Point mutations in a minibinder against a bacterial nucleotidyltransferase domain-containing protein

Target sequence: MKYGLKDSVIESIVNVFSKHPKIERVLIYGSRAKGNYKNGSDIDLTLIGQNINMKDLNKLYLDLDELYLPYSFDISIYEKIKNIDLVDHINRIGIIIYAKSN

Starting binder sequence (93 residues): SQEFPELQEEFMFVIVRMIIELRKAGKITPDEVKKLKEVKKKVKKAKSIGEVRQVFREFIADPELFRLLIEALKEMSEELREIALDVIERLLQ

In silico complex, binder last:
Amino acid sequence: MKYGLKDSVIESIVNVFSKHPKIERVLIYGSRAKGNYKNGSDIDLTLIGQNINMKDLNKLYLDLDELYLPYSFDISIYEKIKNIDLVDHINRIGIIIYAKSN
Amino acid sequence: SQEFPELQEEFMFVIVRMIIELRKAGKITPDEVKKLKEVKKKVKKAKSIGEVRQVFREFIADPELFRLLIEALKEMSEELREIALDVIERLLQ
Repeated sequence: MKYGLKDSVIESIVNVFSKHPKIERVLIYGSRAKGNYKNGSDIDLTLIGQNINMKDLNKLYLDLDELYLPYSFDISIYEKIKNIDLVDHINRIGIIIYAKSN
Repeated sequence: SQEFPELQEEFMFVIVRMIIELRKAGKITPDEVKKLKEVKKKVKKAKSIGEVRQVFREFIADPELFRLLIEALKEMSEELREIALDVIERLLQ
């Protein structure tokens, strides 16, 4: 179990990421990365990759929803984040949970 | 070239994004989430573009669901809102 998530849940999520070719890396951040999460805490994720747009993000959200997991995802596109404090948080706390194989 | 499966999928992710944005804003209850998920199920079960559009007509005719749509559009970023409005326009045809 990592980040308050069963290994099977992490494996399912990573499998979804692997089907999205524009995604190169995914980082988890927030309370689950810091270890101060509660049972209802969001899964805070940010996407790193090439030309990831809102339609790509919408498709990812739909694919994750179809896993029927009891978790809420909060997903951003790293290069498009305008909030400097959020970028600093991700840079300090973020943990890579997926990296595309080449 | 397959307008039906595309519009069906697009309506479904608009519903998913509505739930996400309203939850982040603290503007949706668990019962309202359940109601939106029931609409998503109806959209997934649709067998034609006409059925997808009929589900949408019923959706906007429900005052509670219509209010949730309006609130979600207000919470969405400009880019997401533009995409959602394009989908809505095509659902209204």

The site on the target, a bacterial nucleotidyltransferase domain-containing protein, was mostly helical. It offered nonpolar surface at Met54, Tyr61 and Leu62, an amide at Asn58, positive charge at Lys55 and Lys59, and an acidic patch at Asp65 and Glu66. The starting binder laid helix 1 across the middle of this site, with helix 2 facing the acidic patch and helix 5 against Met54.

All structures and binding effects here were model predictions, and experiments might show otherwise. Each variant was compared with the template, the best design up to that point. All mutations were in the binder.

The variant p.Lys40Arg was predicted to be very harmful. In the template, Lys40 on helix 2 formed salt bridges with target Asp65 and Glu66, whereas the variant could not be placed reliably on the target. Arginine kept the charge, so its longer reach or broader head may have fitted the acidic pair poorly.

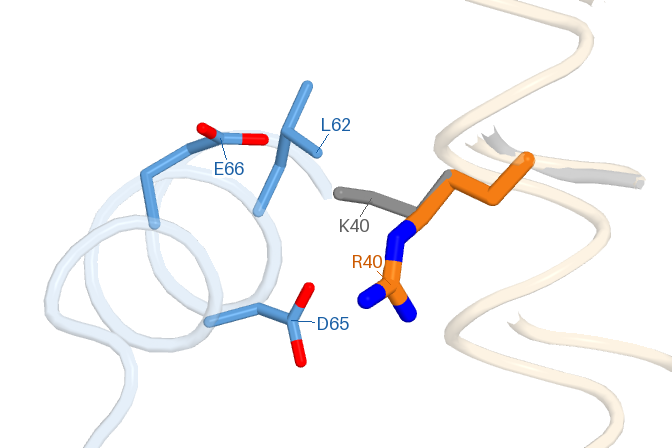
Close-up of p.Lys40Arg laid onto the template's pose, with the old side chain in gray, the new one in orange, and target Leu62, Asp65 and Glu66 in blue. In every panel, a dashed line is a polar contact in that particular model; some don't hold up in repeat predictions, and the text doesn't count them.

On helix 1, p.Glu9Trp was also predicted to do great harm. Glu9 had rested against target Lys59 and Leu62 and paired its charge with the lysine. With tryptophan, no dependable binding mode emerged, plausibly because a bulky neutral ring had replaced the salt bridge.

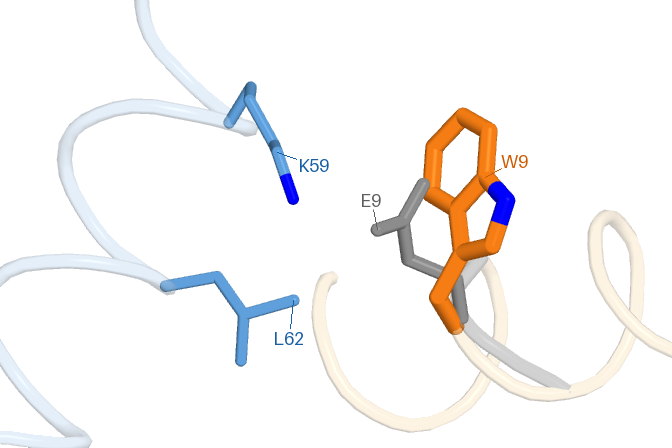
The p.Glu9Trp variant overlaid on the template's pose, with target Lys59 and Leu62.

The prediction for p.Arg17Trp was strongly harmful. Arg17, on helix 1, had hydrogen-bonded to target Asn58 and lain against both Asn58 and Tyr61. The variant's position was uncertain, but a rigid indole probably could not reproduce that combination of flexible stem and polar tip.

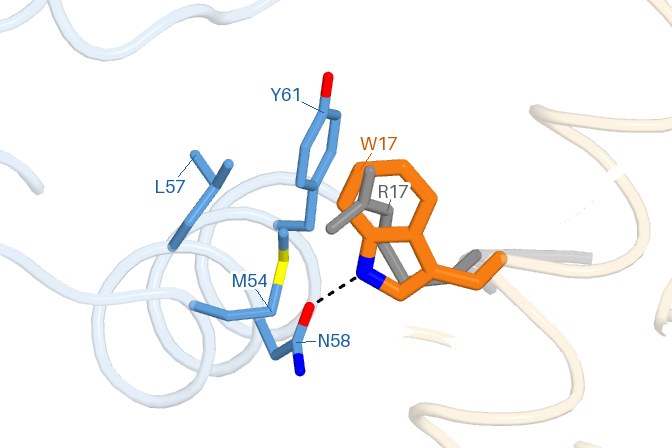
Close-up of p.Arg17Trp with target Met54, Leu57, Asn58 and Tyr61.

At the same position, p.Arg17Met was predicted to be harmful, again without a trustworthy complex. Methionine resembled arginine's stem but could not donate a hydrogen bond to target Asn58. Its smaller penalty relative to tryptophan suggested that flexibility mattered here, though it was not enough without the charged tip.

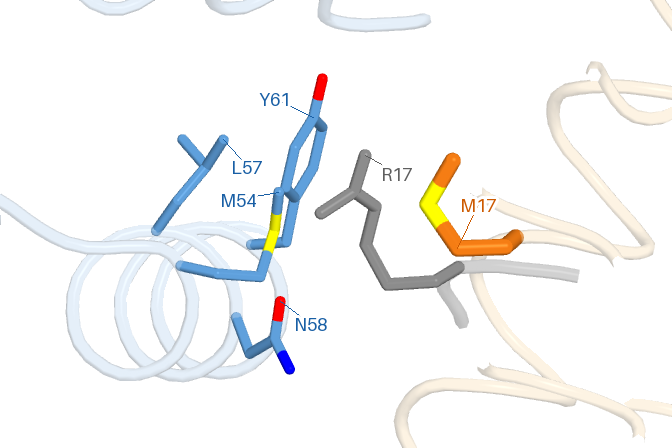
Close-up of p.Arg17Met with target Met54, Leu57, Asn58 and Tyr61.

The charge reversal p.Lys44Asp came out as harmful in the prediction. Lys44 on helix 2 had made a salt bridge with target Glu66. The new contacts could not be established, although an aspartate would be expected to repel that glutamate.

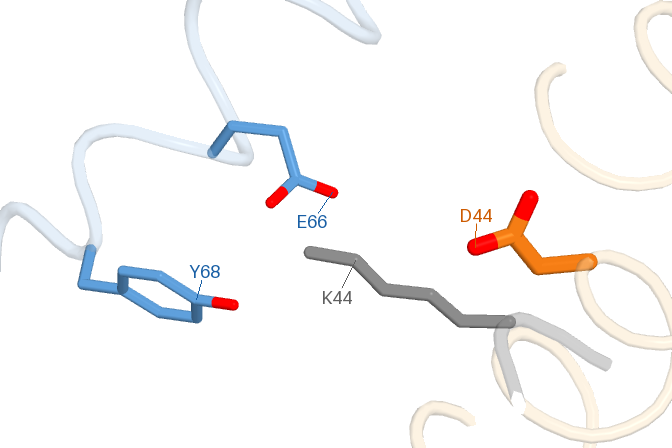
The p.Lys44Asp mutation with target Glu66 and Tyr68.

For p.Val16Thr, the predicted effect was very harmful. Val16, on helix 1, had nestled against target Tyr61 and Asp65, and the variant had no well-defined placement. Because threonine nearly matched valine in shape, the likely cost was burying a hydroxyl where a methyl group had been.

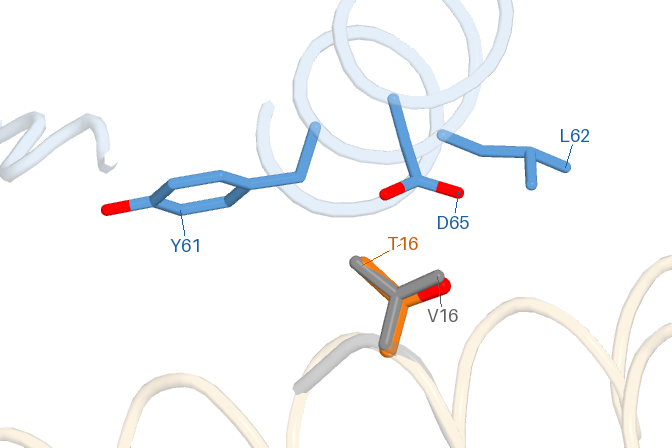
The p.Val16Thr variant overlaid on the template's pose, with target Tyr61, Leu62 and Asp65.

The variant p.Lys37His was predicted to be very helpful. On helix 2, the salt bridge from Lys37 to target Asp65 gave way to a hydrogen bond from histidine to the same residue. That exchange alone did not explain so large a gain. Possibly the shorter, less mobile side chain was easier to hold in place, or eased repulsion from binder Lys40. This variant became the template.

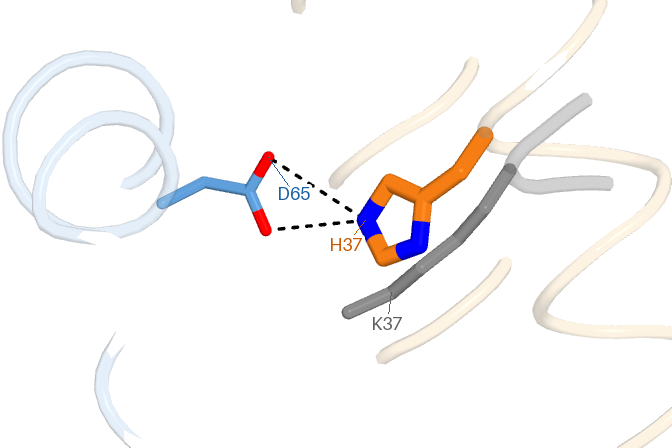
Close-up of p.Lys37His with target Asp65.

Made on the His37 template, p.Val16Asn was predicted to be severely harmful. Valine's fit against target Tyr61 and Asp65 was replaced by no convincing arrangement. Together with the threonine result, this suggested that the spot tolerated polar groups poorly, even small ones.

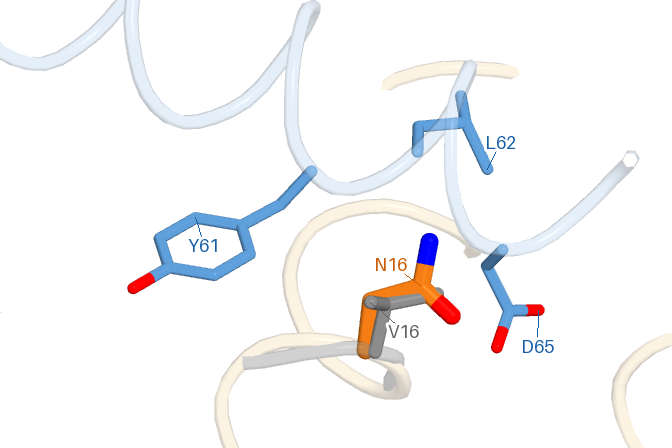
The p.Val16Asn variant laid onto the template's pose, with target Tyr61, Leu62 and Asp65.

On helix 5, p.Leu80Gln had a very harmful predicted effect. Leucine had pressed against target Met54, and glutamine traded that contact for a hydrogen bond to target Asn58. Elsewhere, binder His37 gained contact with target Tyr68, while binder Arg17 stopped packing against Asn58 and binder Arg23 lost its hydrogen bond to target Ser72. The new bond apparently did not repay the lost nonpolar contact and the wider rearrangement.

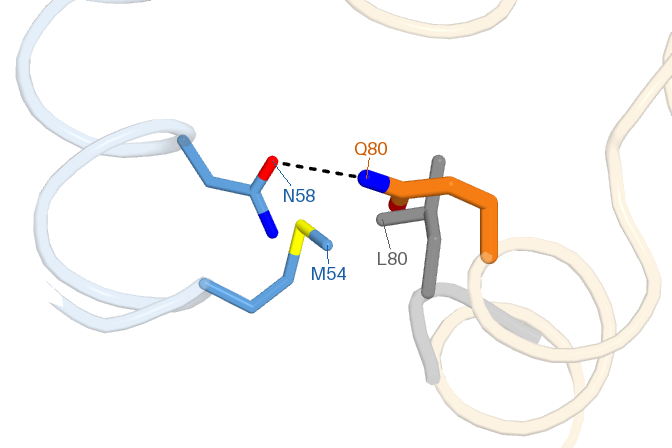
Close-up of p.Leu80Gln with target Met54 and Asn58.

The aromatic replacement p.Leu80Tyr was likewise predicted to be very harmful. Tyrosine kept the contact with target Met54 and added a hydrogen bond to Asn58. Binder His37 again met target Tyr68, while binder Arg17 and Lys24 lost their packing against target Asn58 and Asp74, respectively. Touching Met54 was therefore not sufficient, and the longer side chain may have nudged the binder out of its seat.

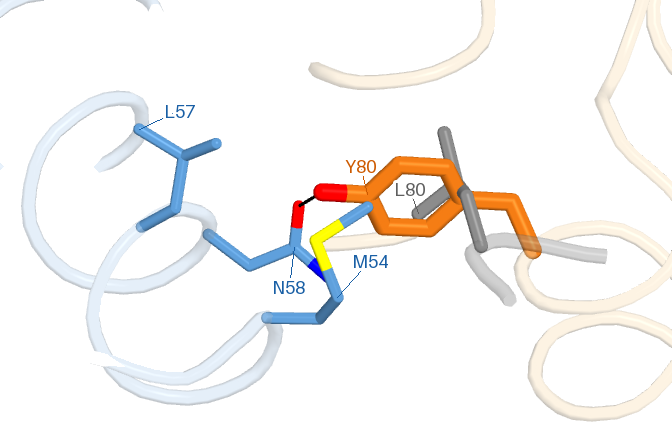
The p.Leu80Tyr mutation with target Met54, Leu57 and Asn58.

Predictions marked p.Lys40Ala as highly harmful. Alanine removed the amine that had bridged target Asp65 and Glu66, and the binder's orientation became uncertain. Loss of that charge pairing was the simplest explanation.

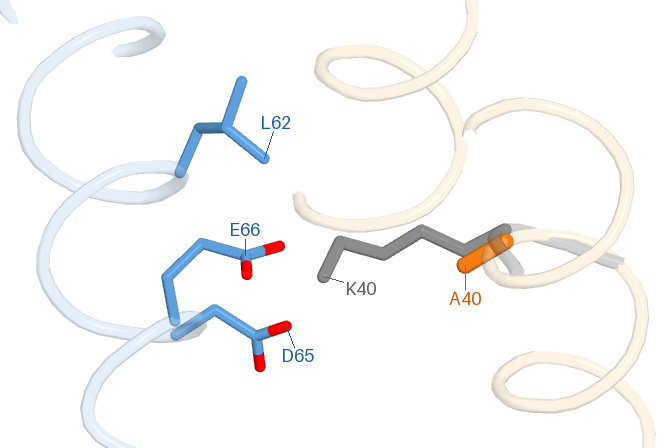
The p.Lys40Ala variant overlaid on the template's pose, with target Leu62, Asp65 and Glu66.

With p.Lys40Leu, the predicted harm was again large, and no reliable complex was obtained. Leucine supplied hydrocarbon bulk but no partner for the target's carboxylates. Taken with arginine and alanine, it implied that this position needed both the charge and the shape of lysine.

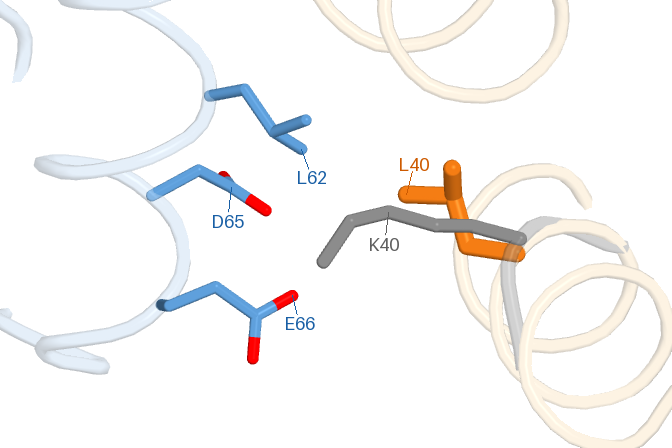
The p.Lys40Leu variant laid onto the template's pose, with target Leu62, Asp65 and Glu66.

Near the start of helix 1, p.Glu6Lys was predicted to be helpful. Neither residue touched the target consistently, so direct contacts did not account for the result. Longer-range electrostatics or an effect within the binder might have contributed. Lys6 was carried forward with His37.

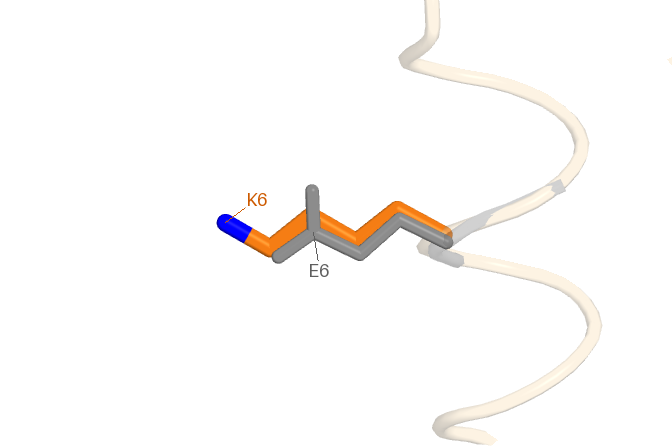
Close-up of p.Glu6Lys, with no target residue near enough to be drawn.

The variant p.Phe13Glu also had a helpful predicted effect. Phe13 on helix 1 had lain against target Asn58 and Leu62. Glutamate kept those contacts and reached target Lys59, while binder Ile83 gained contact with target Lys55. A negative charge probably suited this basic part of the site, although no salt bridge from Glu13 was seen. Glu13 joined Lys6 and His37 in the template.

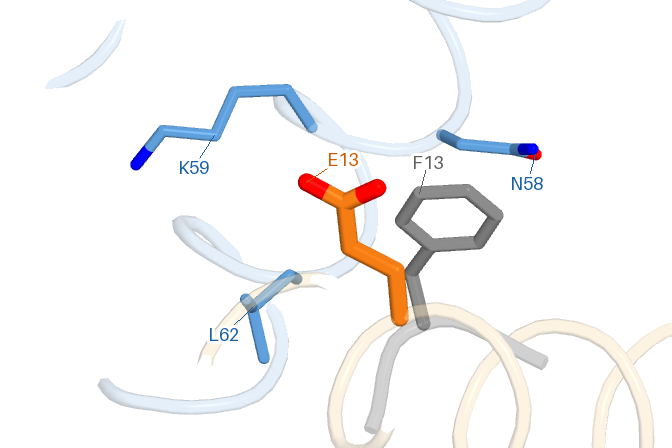
The p.Phe13Glu mutation with target Asn58, Lys59 and Leu62.

On that template, p.Leu80Val was predicted to be harmless, with essentially no change. Like leucine, valine sat against target Met54, suggesting that a smaller aliphatic group could do the same job. The template kept Leu80.

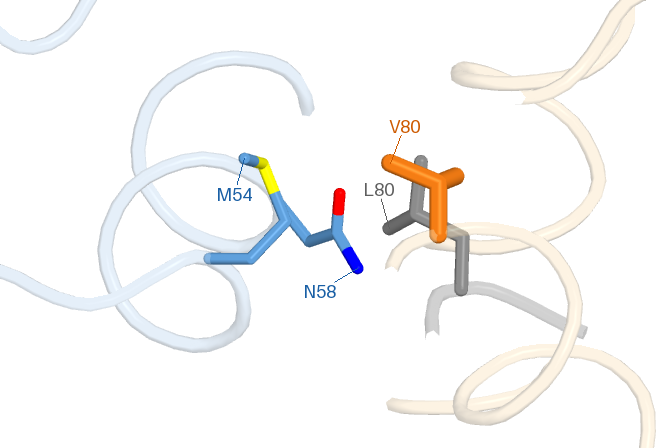
Close-up of p.Leu80Val with target Met54 and Asn58.

The predicted effect of p.Leu80Asn was neutral, and leucine was again retained. Asparagine preserved the contact with target Met54 and added a hydrogen bond to Asn58. Glutamine and tyrosine had also bonded to Asn58, so that bond did not separate harmless from harmful replacements. Compact size was a more consistent explanation, although the longer residues had been tested on an earlier template.

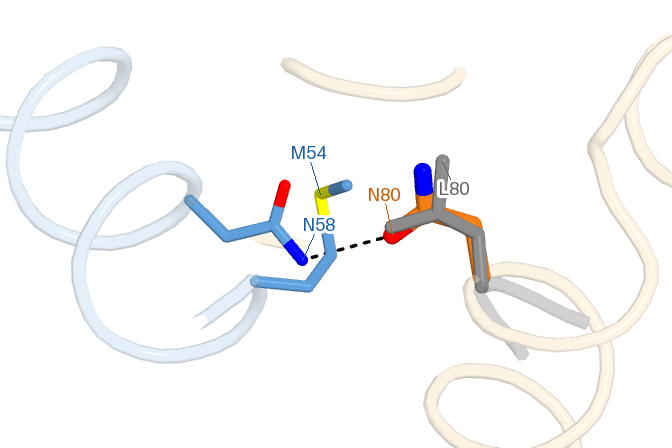
Close-up of p.Leu80Asn with target Met54 and Asn58.

The best design overall carried p.Glu6Lys, p.Phe13Glu and p.Lys37His. It was predicted to bind far better than the starting design, and its interface was modelled with confidence.

Final binder sequence: SQEFPKLQEEFMEVIVRMIIELRKAGKITPDEVKKLHEVKKKVKKAKSIGEVRQVFREFIADPELFRLLIEALKEMSEELREIALDVIERLLQ

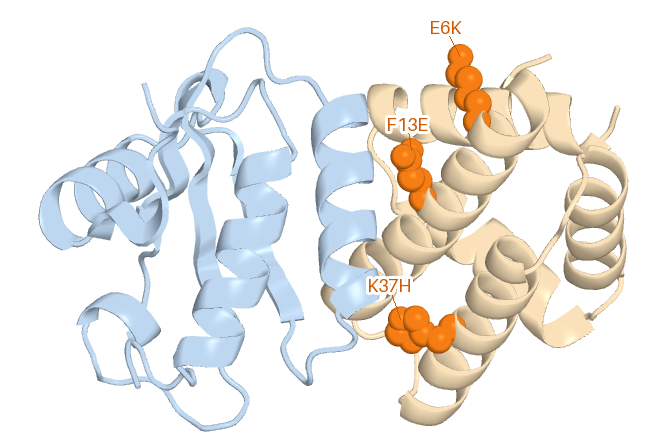
The whole final complex, with the target in pale blue, the binder in pale orange, and the changed side chains Lys6, Glu13 and His37 as orange spheres.

On helix 1, the predictions favored a nonpolar center with charged residues alongside it. Binder Met12, Val16 and Ile20 covered target Tyr61 and Leu62, although only Val16 among them was varied. Binder Glu9 and Glu13 faced target Lys59, and binder Arg17 hydrogen-bonded to target Asn58 while lying against Tyr61. Lysine was preferred to glutamate at position 6, outside the direct interface. On helix 2, the target's acidic patch was best served by His37 bonding to Asp65, Lys40 bridging Asp65 and Glu66, and Lys44 pairing with Glu66. On helix 5, Glu79, Leu80 and Ile83 gathered around target Met54, with leucine, valine or asparagine acceptable at position 80.

The predictions argued against polar side chains at binder position 16, tryptophan at 9, tryptophan or methionine at 17, an acid at 44, and long side chains at 80. At position 40, they favored lysine over every replacement tried, even arginine.